# Antibody variants against the DEAF1 SAND domain

The binder covers a surface formed by a short helix, neighbouring strands and their loops, where acidic side chains lie alongside exposed prolines and an arginine. This surface belongs to the SAND domain of human deformed epidermal autoregulatory factor 1 homolog (DEAF1), and the binder is an antibody Fv.

Target sequence: NWDPSVYDSELPVRCRNISGTLYKNRLGSGGRGRCIKQGENWYSPTEFEAMAGRASSKDWKRSIRYAGRPLQCLIQDGILN

Starting binder: VH: QVQLQESGPGLVKPSETLSLTCTVSGFSVSSNPWHWVRQAPGKGLEWLGVIYLNGITFYNTPFTSRLTISVDTSKNQFSLKLSSVTAADTAVYYCARRSNHALDHWGQGTLVTVSS VL: EIVLTQSPDFQSVTPKEKVTITCRASQSVGYSLHWYQQKPDQSPKLLIKHADELESGIPSRFSGSGSGTDFTLTINSLEAEDAATYYCQQYSRGKITFGQGTKLEIK

Modelled complex:
Amino acid sequence: NWDPSVYDSELPVRCRNISGTLYKNRLGSGGRGRCIKQGENWYSPTEFEAMAGRASSKDWKRSIRYAGRPLQCLIQDGILN
Amino acid sequence: QVQLQESGPGLVKPSETLSLTCTVSGFSVSSNPWHWVRQAPGKGLEWLGVIYLNGITFYNTPFTSRLTISVDTSKNQFSLKLSSVTAADTAVYYCARRSNHALDHWGQGTLVTVSS
Amino acid sequence: EIVLTQSPDFQSVTPKEKVTITCRASQSVGYSLHWYQQKPDQSPKLLIKHADELESGIPSRFSGSGSGTDFTLTINSLEAEDAATYYCQQYSRGKITFGQGTKLEIK
């Protein structure tokens, strides 16, 4: 079972040593949209992944994590698109 | 420009119910979880509880039998009721917005004194 | 449930020095450990979220580190306005708790 905070409109996410906040309503299909806020700036999932040193990867769903679990798990469970 | 403002009586008699309202402006009360936190004079912060987007509440264990948190979306407000108060409930009461796992916006706080 | 123990309870500090405050959790909280500053007669202000992420508008002299059970808040080159009480806060399973606080005063 997911922690209750997984259903919030904003989720804490992490990629390697970088933390950010994912805004669900800004995440488009295929990872479109600058939906992750870090500091004062907004990033798409792939931009956030690149900032964490994974620029060549197109696998943001596995690289970016919520509470230690890949975002892919949230997508599979219908929490994210 | 999210703003939170606590309101309610500053003086409550022992055994009665403490009732506070937090008015939210600049943001929809339906968009985030909302918390109540209190601080007795000279003491640290004490979490009371939270209300989630779906109406589910979680209360700190000592308050489970006395605390009710509710939301009124038509007024963009959420509220706290704490029954059977004693002098130990004298504190500054804060409402706060949760973003992520942190409380990023706080009201200015309102002192409630429990006294005869 | 999860108890957060801060160290020290009180510290008298000199401007421009480096200050370190610790927070120990009784159980792992992963990275869900957050720091607040509270000045007298004011509401707490979020400084650092998720152990090491500086909140918007907070001076870069503040930093955080740690994961699991042991966390540190650092103020590099203390300023007089940093005299305040600092709290750590964790989130787990719908609930939060706060540490007991660390009061910093200027010498």

Every structure and binding effect here is computed rather than measured. Binder residues are marked heavy or light and numbered sequentially along each chain, and unmarked residues belong to the target. Each candidate is made from, and compared with, the best design so far, called the template.

## Heavy R98L and light E53S

Heavy R98 in CDR-H3 forms a salt bridge with D8, and light E53 in CDR-L2 rests against S19. What happens when they become leucine and serine?

Predicted affinity falls sharply, and the template stays. No reliable pose emerges. Leucine may be a poor neighbour for the charged D8, but either mutation could be responsible.

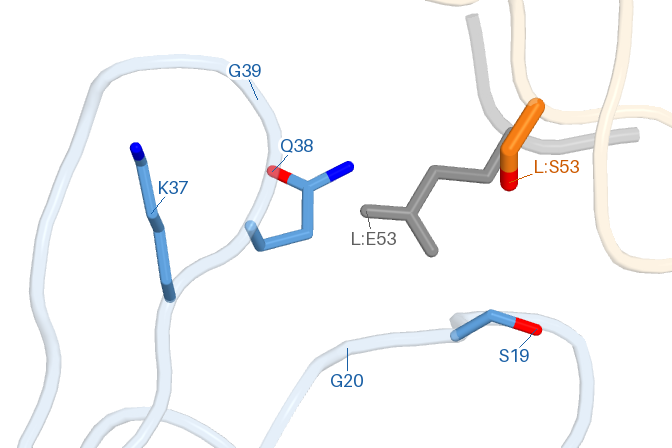
Light E53S, with the old side chain gray, the new one orange, and target residues including S19 and G39 blue. Here and below, any dashes link polar atoms that lie close in one sampled model; some don't hold up in repeat predictions, and the text doesn't count them.

## Heavy Y52W and heavy H101M

Heavy Y52 in CDR-H2 lies against P4, while heavy H101 in CDR-H3 hydrogen-bonds to S5 and touches P12. How do tryptophan and methionine fare here?

The pair lowers predicted affinity and is dropped. The binder's placement is uncertain, so crowding by tryptophan and loss of histidine's polar ring are only possible explanations.

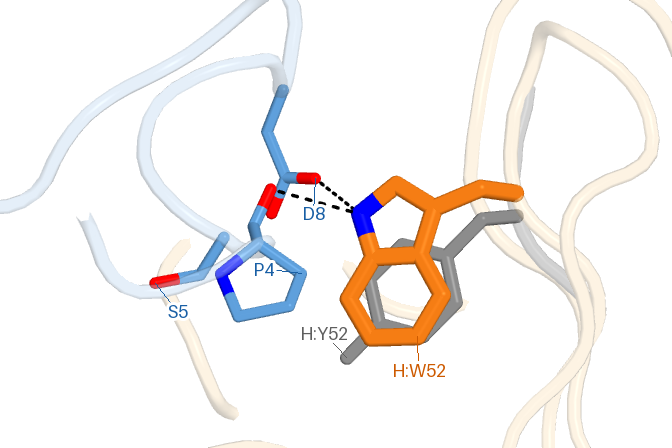
Heavy Y52W beside target P4, S5 and D8.

## Heavy N100L

Heavy N100 in CDR-H3 sits against the strand residues P12 and T21, hydrogen-bonding to the latter. What does leucine, similar in size but nonpolar, do?

It brings a large fall in predicted affinity and is not kept. There is no dependable structure, but this template may need the hydrogen bond that leucine cannot make.

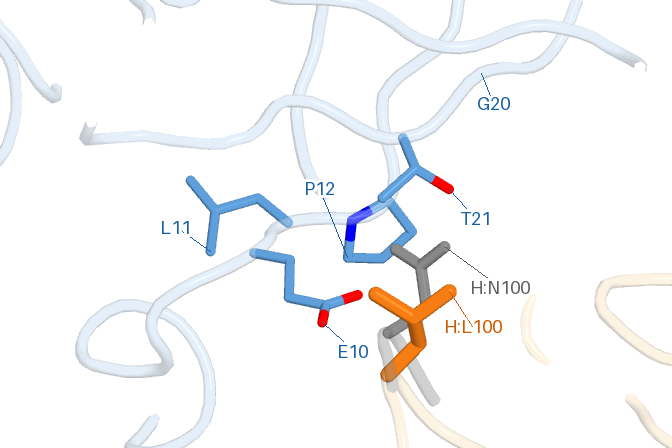
Heavy N100L near target P12 and T21.

## Heavy L53P and heavy N100Y

Heavy L53 in CDR-H2 only grazes Y7. What if it becomes proline while tyrosine replaces heavy N100 against P12 and T21?

Predicted affinity falls steeply, leaving the template in place. The complex cannot be modelled with confidence. Proline could distort its loop, or tyrosine could be too bulky for the strand surface.

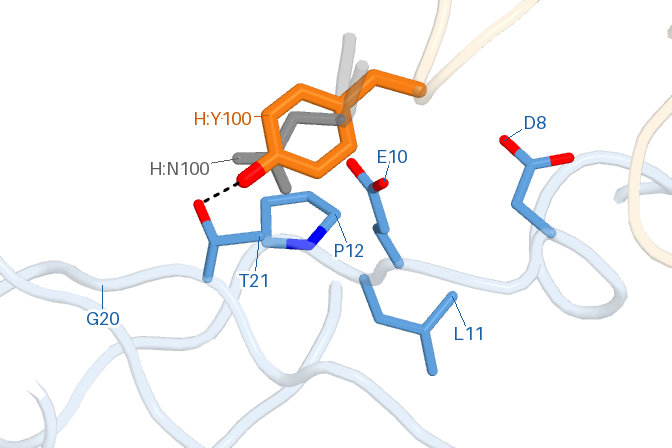
Heavy N100Y with target E10, P12 and T21.

## Heavy F58D and heavy N100L

Heavy F58 in CDR-H2 covers P4 in the helix. How does aspartate there combine with leucine at heavy 100, where asparagine meets P12 and T21?

The candidate is set aside after a large fall in predicted affinity, with its pose unresolved. Heavy N100L alone already falls far, so the cost of losing the phenylalanine is unknown.

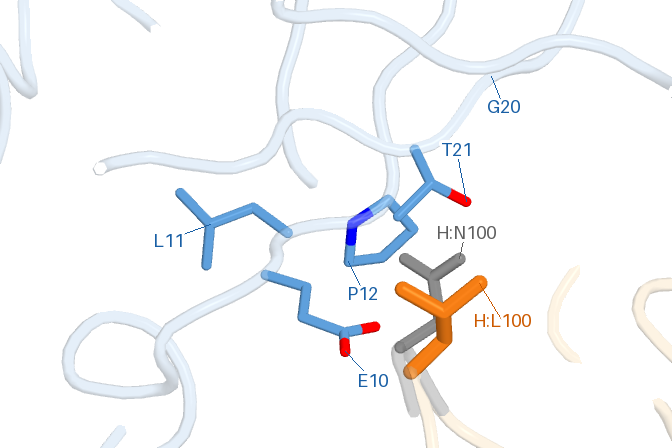
Heavy N100L facing target L11, P12 and T21.

## Heavy N100L and light G30Y

Light G30 in CDR-L1 has no steady contact with the target. What if it becomes tyrosine as leucine replaces heavy N100 at P12 and T21?

Predicted affinity rises, and this candidate becomes the template. Heavy L100 lies across E10, L11, P12 and T21, and light Y30 reaches the loop residues A67 and G68. Heavy H101 gains packing and a hydrogen bond with Y66, while hydrogen bonds from heavy S31 to S9, heavy S99 to E10 and light R93 to D3 disappear.

Comparison with heavy N100L alone shows that light G30Y makes the difference, perhaps by adding a foothold on the loop. Whether the leucine itself helps is unsettled.

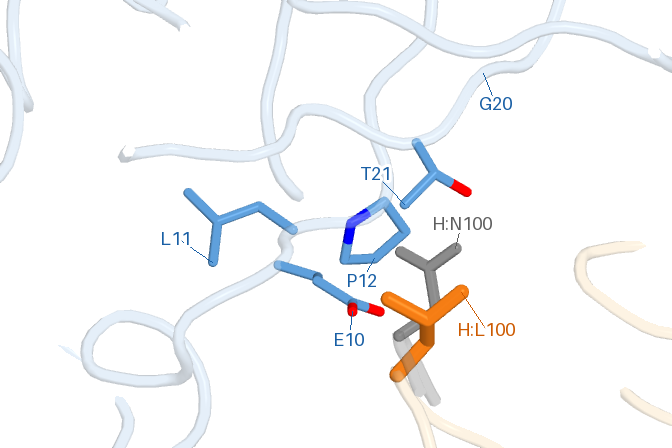
Heavy N100L among target E10, L11, P12 and T21.

## Light E53V

In this template, light E53 only brushes S19. Does a small, nonpolar valine make a difference?

Yes, predicted affinity rises, and the mutation is carried forward. Valine touches S19 just as lightly, so the contacts do not explain the gain.

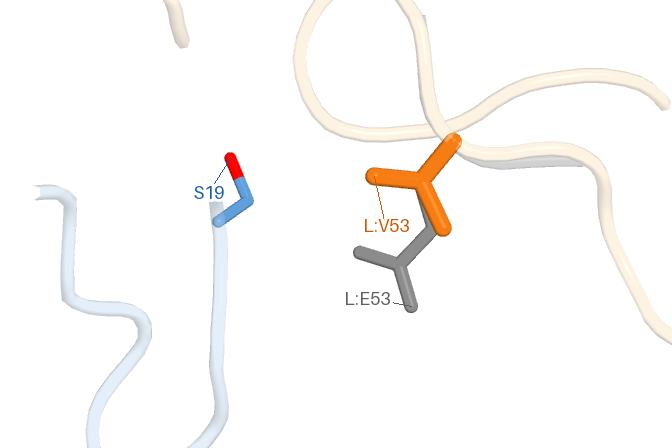
Light E53V next to target S19.

## Light Y31W and light H50W

Light Y31 in CDR-L1 leans on R14, and light H50 in CDR-L2 on P12. What comes of putting tryptophan at both?

A steep fall in predicted affinity follows, and neither is retained. No trustworthy pose is found. One or both larger rings may fit poorly against the strand.

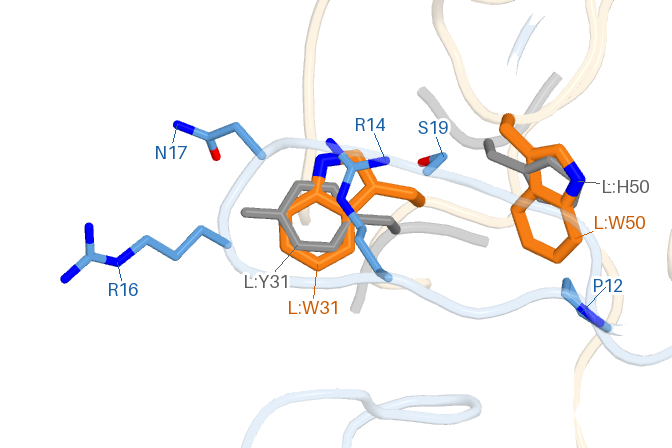
Light Y31W and light H50W near target P12 and R14.

## Heavy P33N and heavy R98E

Heavy P33 in CDR-H1 skims D8, the salt-bridge partner of heavy R98. What happens with asparagine for the proline and glutamate for the arginine?

Together they raise predicted affinity, and both enter the template. Heavy N33 hydrogen-bonds to S5 and D8, and heavy E98 to S5, although its negative charge sits close to D8. Heavy Y52 now meets S5 as light Y91 loses its packing there, heavy L53 meets D8, and light H50 gains a backbone hydrogen bond with R14.

The new network on the helix plausibly outweighs the lost salt bridge, though neither mutation can be credited alone.

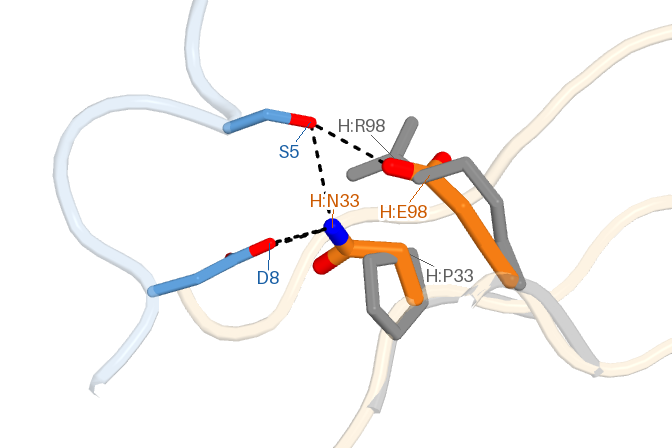
Heavy R98E and heavy P33N with target S5 and D8.

## Heavy L100I and light Y31E

Heavy L100 covers E10, L11, P12 and T21, and light Y31 lies along R14. How do isoleucine and glutamate compare?

Predicted affinity falls far below that of the template, which stands. The binding geometry is uncertain. Isoleucine's branching near the backbone might disturb packing, or glutamate's charge might not make up for the missing ring.

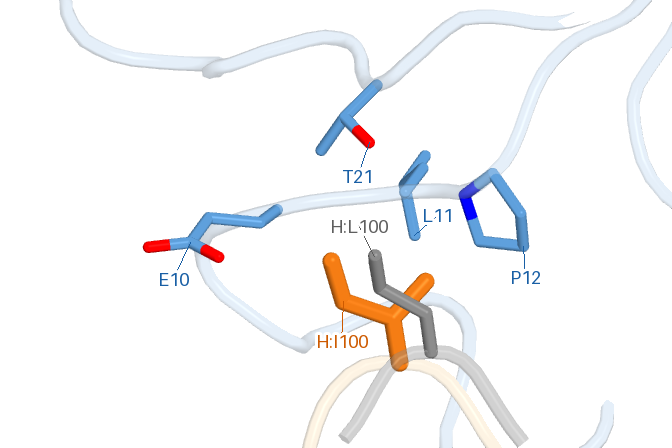
Heavy L100I beside target E10, L11, P12 and T21.

## Heavy H101L

Heavy H101 touches P12 and Y66 and hydrogen-bonds to Y66. What is the effect of leucine here?

There is a large fall in predicted affinity, so histidine stays. Leucine keeps the P12 contact but loses Y66. Also gone are the contact of heavy L53 with D8 and the hydrogen bonds of light H50 with R14 and light Y91 with D3. The polar ring probably helps seat both chains.

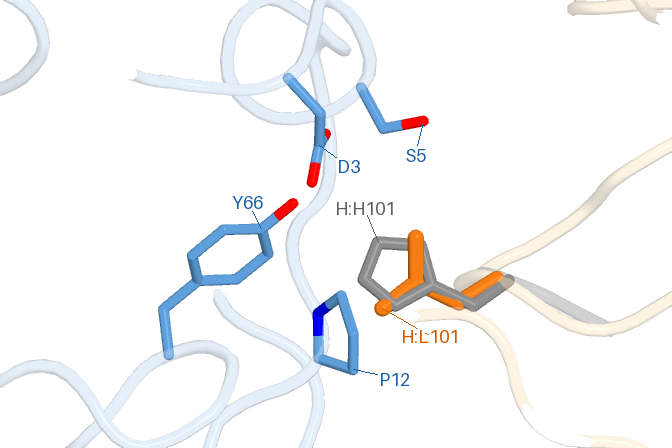
Heavy H101L among target D3, S5, P12 and Y66.

## Light Y31Q

What if light Y31, resting on R14, becomes glutamine with no other mutation?

Predicted affinity falls sharply, and tyrosine is retained. Although no reliable pose is available, the result suggests that tyrosine's flat ring supports the arginine in a way a flexible amide cannot.

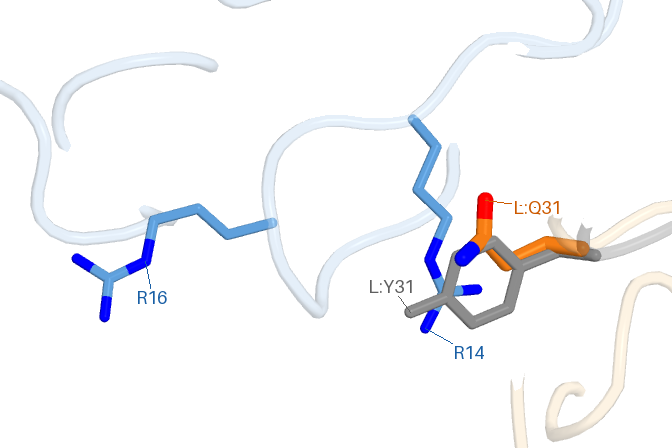
Light Y31Q near target R14 and R16.

## Heavy S99Y

Heavy S99 in CDR-H3 now makes no lasting target contact. What does the much larger tyrosine do?

It gives a slight rise in predicted affinity and joins the template. Heavy Y99 lies against E10 and hydrogen-bonds to it, probably because it spans a gap that serine cannot steadily bridge in this design.

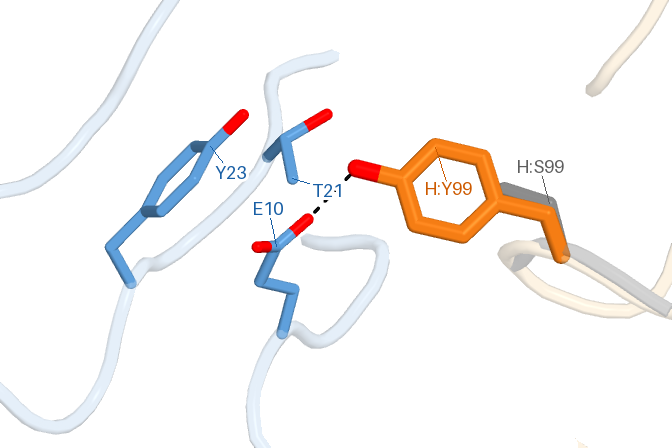
Heavy S99Y with target E10, T21 and Y23.

## Light Y30D

Light Y30 lies over R65, A67 and G68. How does a short, acidic aspartate fare on this loop?

Predicted affinity holds about level, and the template is unchanged. Light D30 hydrogen-bonds to the backbone of G68, while S5 exchanges its hydrogen bonds with heavy N33 and heavy E98 for one with heavy H101. A polar link to the loop may substitute for the ring's packing.

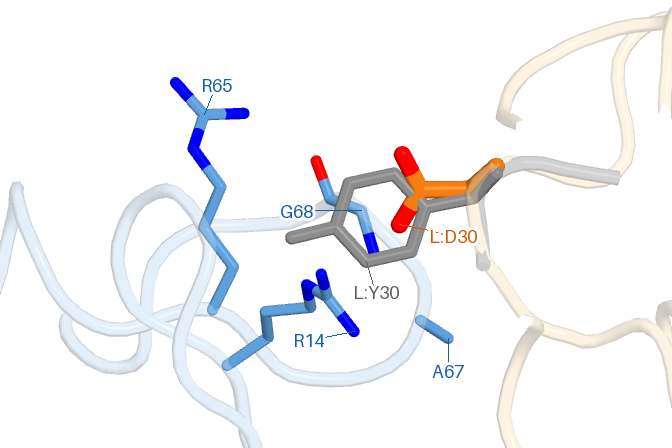
Light Y30D beside target R65, A67 and G68.

## Light Y31E and light G94Y

Light Y31 contacts R14, and light G94 in CDR-L3 grazes D3 and P4. What follows when they become glutamate and tyrosine?

Predicted affinity falls a long way, and both are discarded. Light E31 forms salt bridges with R14 and R65, nestles against R65 and G68, and shares a backbone hydrogen bond with G68. Light Y94 scarcely reaches N1 and D3.

The binder also shifts, gaining heavy-chain contacts with D3 and P4 but losing those of heavy N33 and heavy L53 with D8 and heavy Y52 with S5. The salt bridges apparently cannot repay this rearrangement, which either mutation could cause.

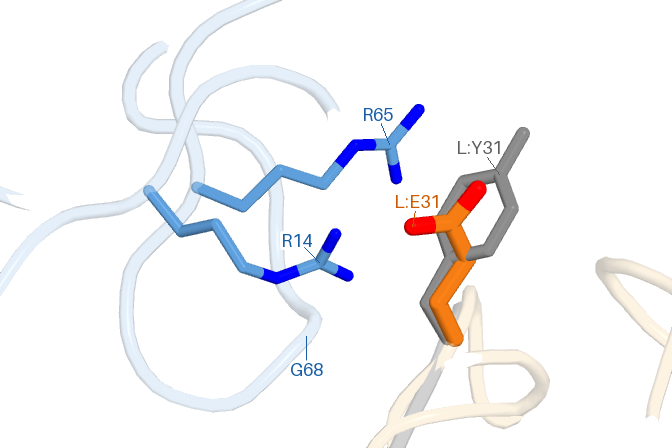
Light Y31E near target R14, R65 and G68, with the old binder laid onto the new pose.

## Heavy I56H and light D52N

Heavy I56 in CDR-H2 brushes P4, and light D52 in CDR-L2 forms a salt bridge with R14. What do histidine and asparagine change?

They lower predicted affinity and are not adopted. Heavy H56 has no stable contact, and heavy Y52 loses S5. Light N52 hydrogen-bonds to R14 and the backbone of N17. Losing the charge pair is a likely cause, though it is not tested alone.

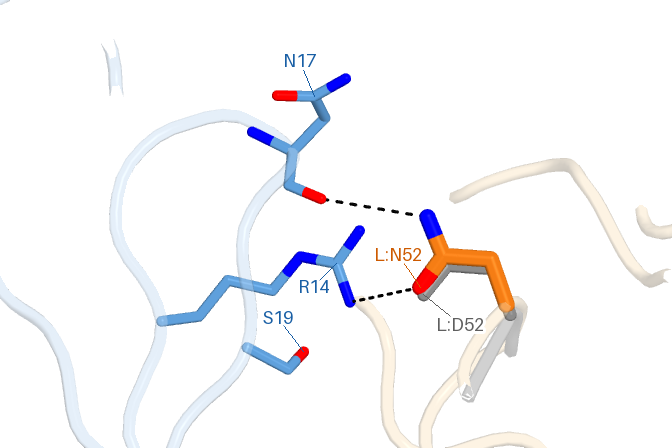
Light D52N with target R14, N17 and S19.

## Heavy L100M

Heavy L100 spans E10, L11, P12 and T21. How does the more flexible methionine compare?

Predicted affinity hardly moves, and leucine remains. Methionine covers L11, P12 and T21 but not E10, which suggests that it preserves the packing that matters most.

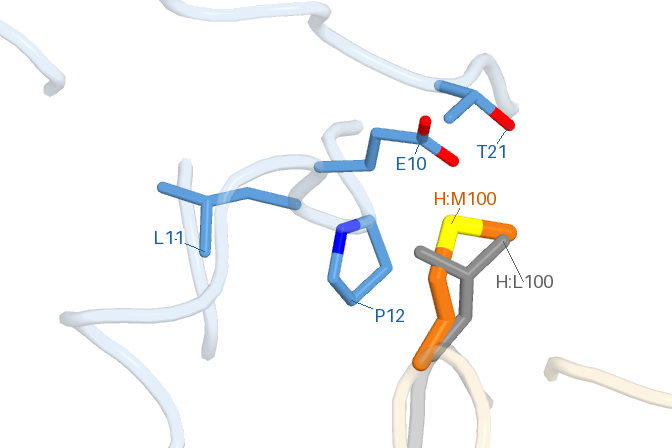
Heavy L100M facing target E10, L11, P12 and T21.

## Heavy Y52D and light Y30N

Heavy Y52 sits on P4 and S5, and light Y30 on R65, A67 and G68. What if these rings give way to aspartate and asparagine?

The fall in predicted affinity is large, and the template stays. No pose can be assigned with confidence. Since light position 30 tolerates aspartate, suspicion leans toward heavy Y52D, which removes a ring and adds negative charge near an acidic stretch.

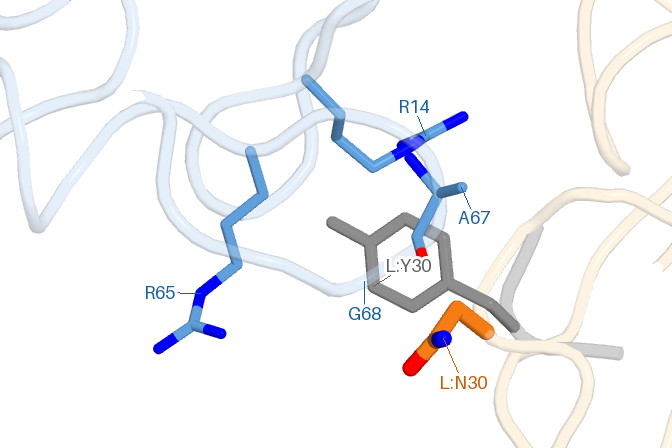
Light Y30N near target R65, A67 and G68.

## Light Y30T and light R93Y

Light Y30 covers R65, A67 and G68, while light R93 in CDR-L3 just reaches D3. What happens with threonine and tyrosine in their places?

Predicted affinity is essentially unchanged, so the template is kept. Light T30 only skims A67 and G68, and light Y93 is marginal at D3. The ring at light 30 seems dispensable in this template, unless the two mutations offset each other.

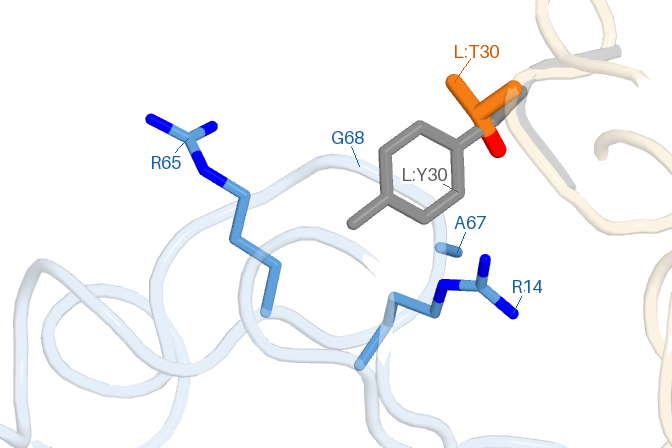
Light Y30T beside target R65, A67 and G68.

## The best design in the series

The top-ranked design carries heavy P33N, R98E, S99Y and N100L with light G30Y and E53V. Its predicted affinity is far above the start's, and its interface is modelled with confidence.

Final binder: VH: QVQLQESGPGLVKPSETLSLTCTVSGFSVSSNNWHWVRQAPGKGLEWLGVIYLNGITFYNTPFTSRLTISVDTSKNQFSLKLSSVTAADTAVYYCAREYLHALDHWGQGTLVTVSS VL: EIVLTQSPDFQSVTPKEKVTITCRASQSVYYSLHWYQQKPDQSPKLLIKHADVLESGIPSRFSGSGSGTDFTLTINSLEAEDAATYYCQQYSRGKITFGQGTKLEIK

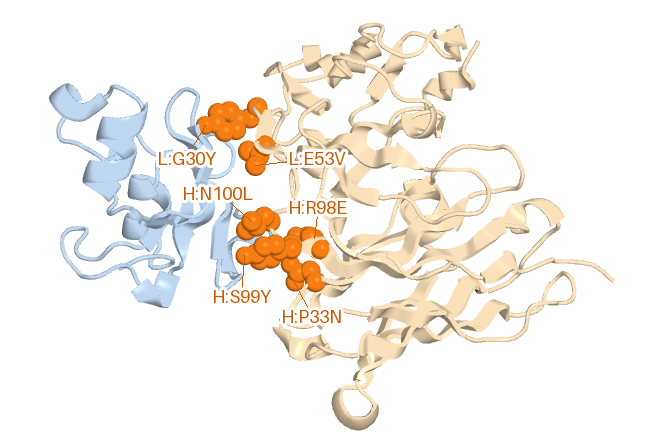
The whole final complex, with the target pale blue, the binder pale orange and side chains that differ from the start as orange spheres.

## What does this target want from a binder?

Around the helix, the predictions favor aromatic rings against P4, from heavy Y52 and heavy F58, and hydrogen-bonding partners for D3, S5 and D8, supplied among light Y91, heavy N33 and heavy E98. The last two are supported only as a pair.

On the strands, they favor tyrosine at light 31 against R14, probably with an acid at light 52 and histidine at light 50. Histidine at heavy 101 links P12 to Y66, and tyrosine at heavy 99 adds a little at E10. Leucine or methionine suits heavy 100 in the later templates, although leucine alone fares poorly in the starting design. Light 30 offers a foothold near G68, where tyrosine helps at first and smaller polar residues serve about as well once the other mutations are present.

The predictions argue against glutamine at light 31 and leucine at heavy 101. Less directly, paired mutations warn against glutamate at light 31, tryptophans at light 31 and 50, replacing heavy Y52 and neutralizing light D52. Overall, they favor keeping packing and hydrogen bonds across both helix and strands over adding salt bridges at the cost of the pose.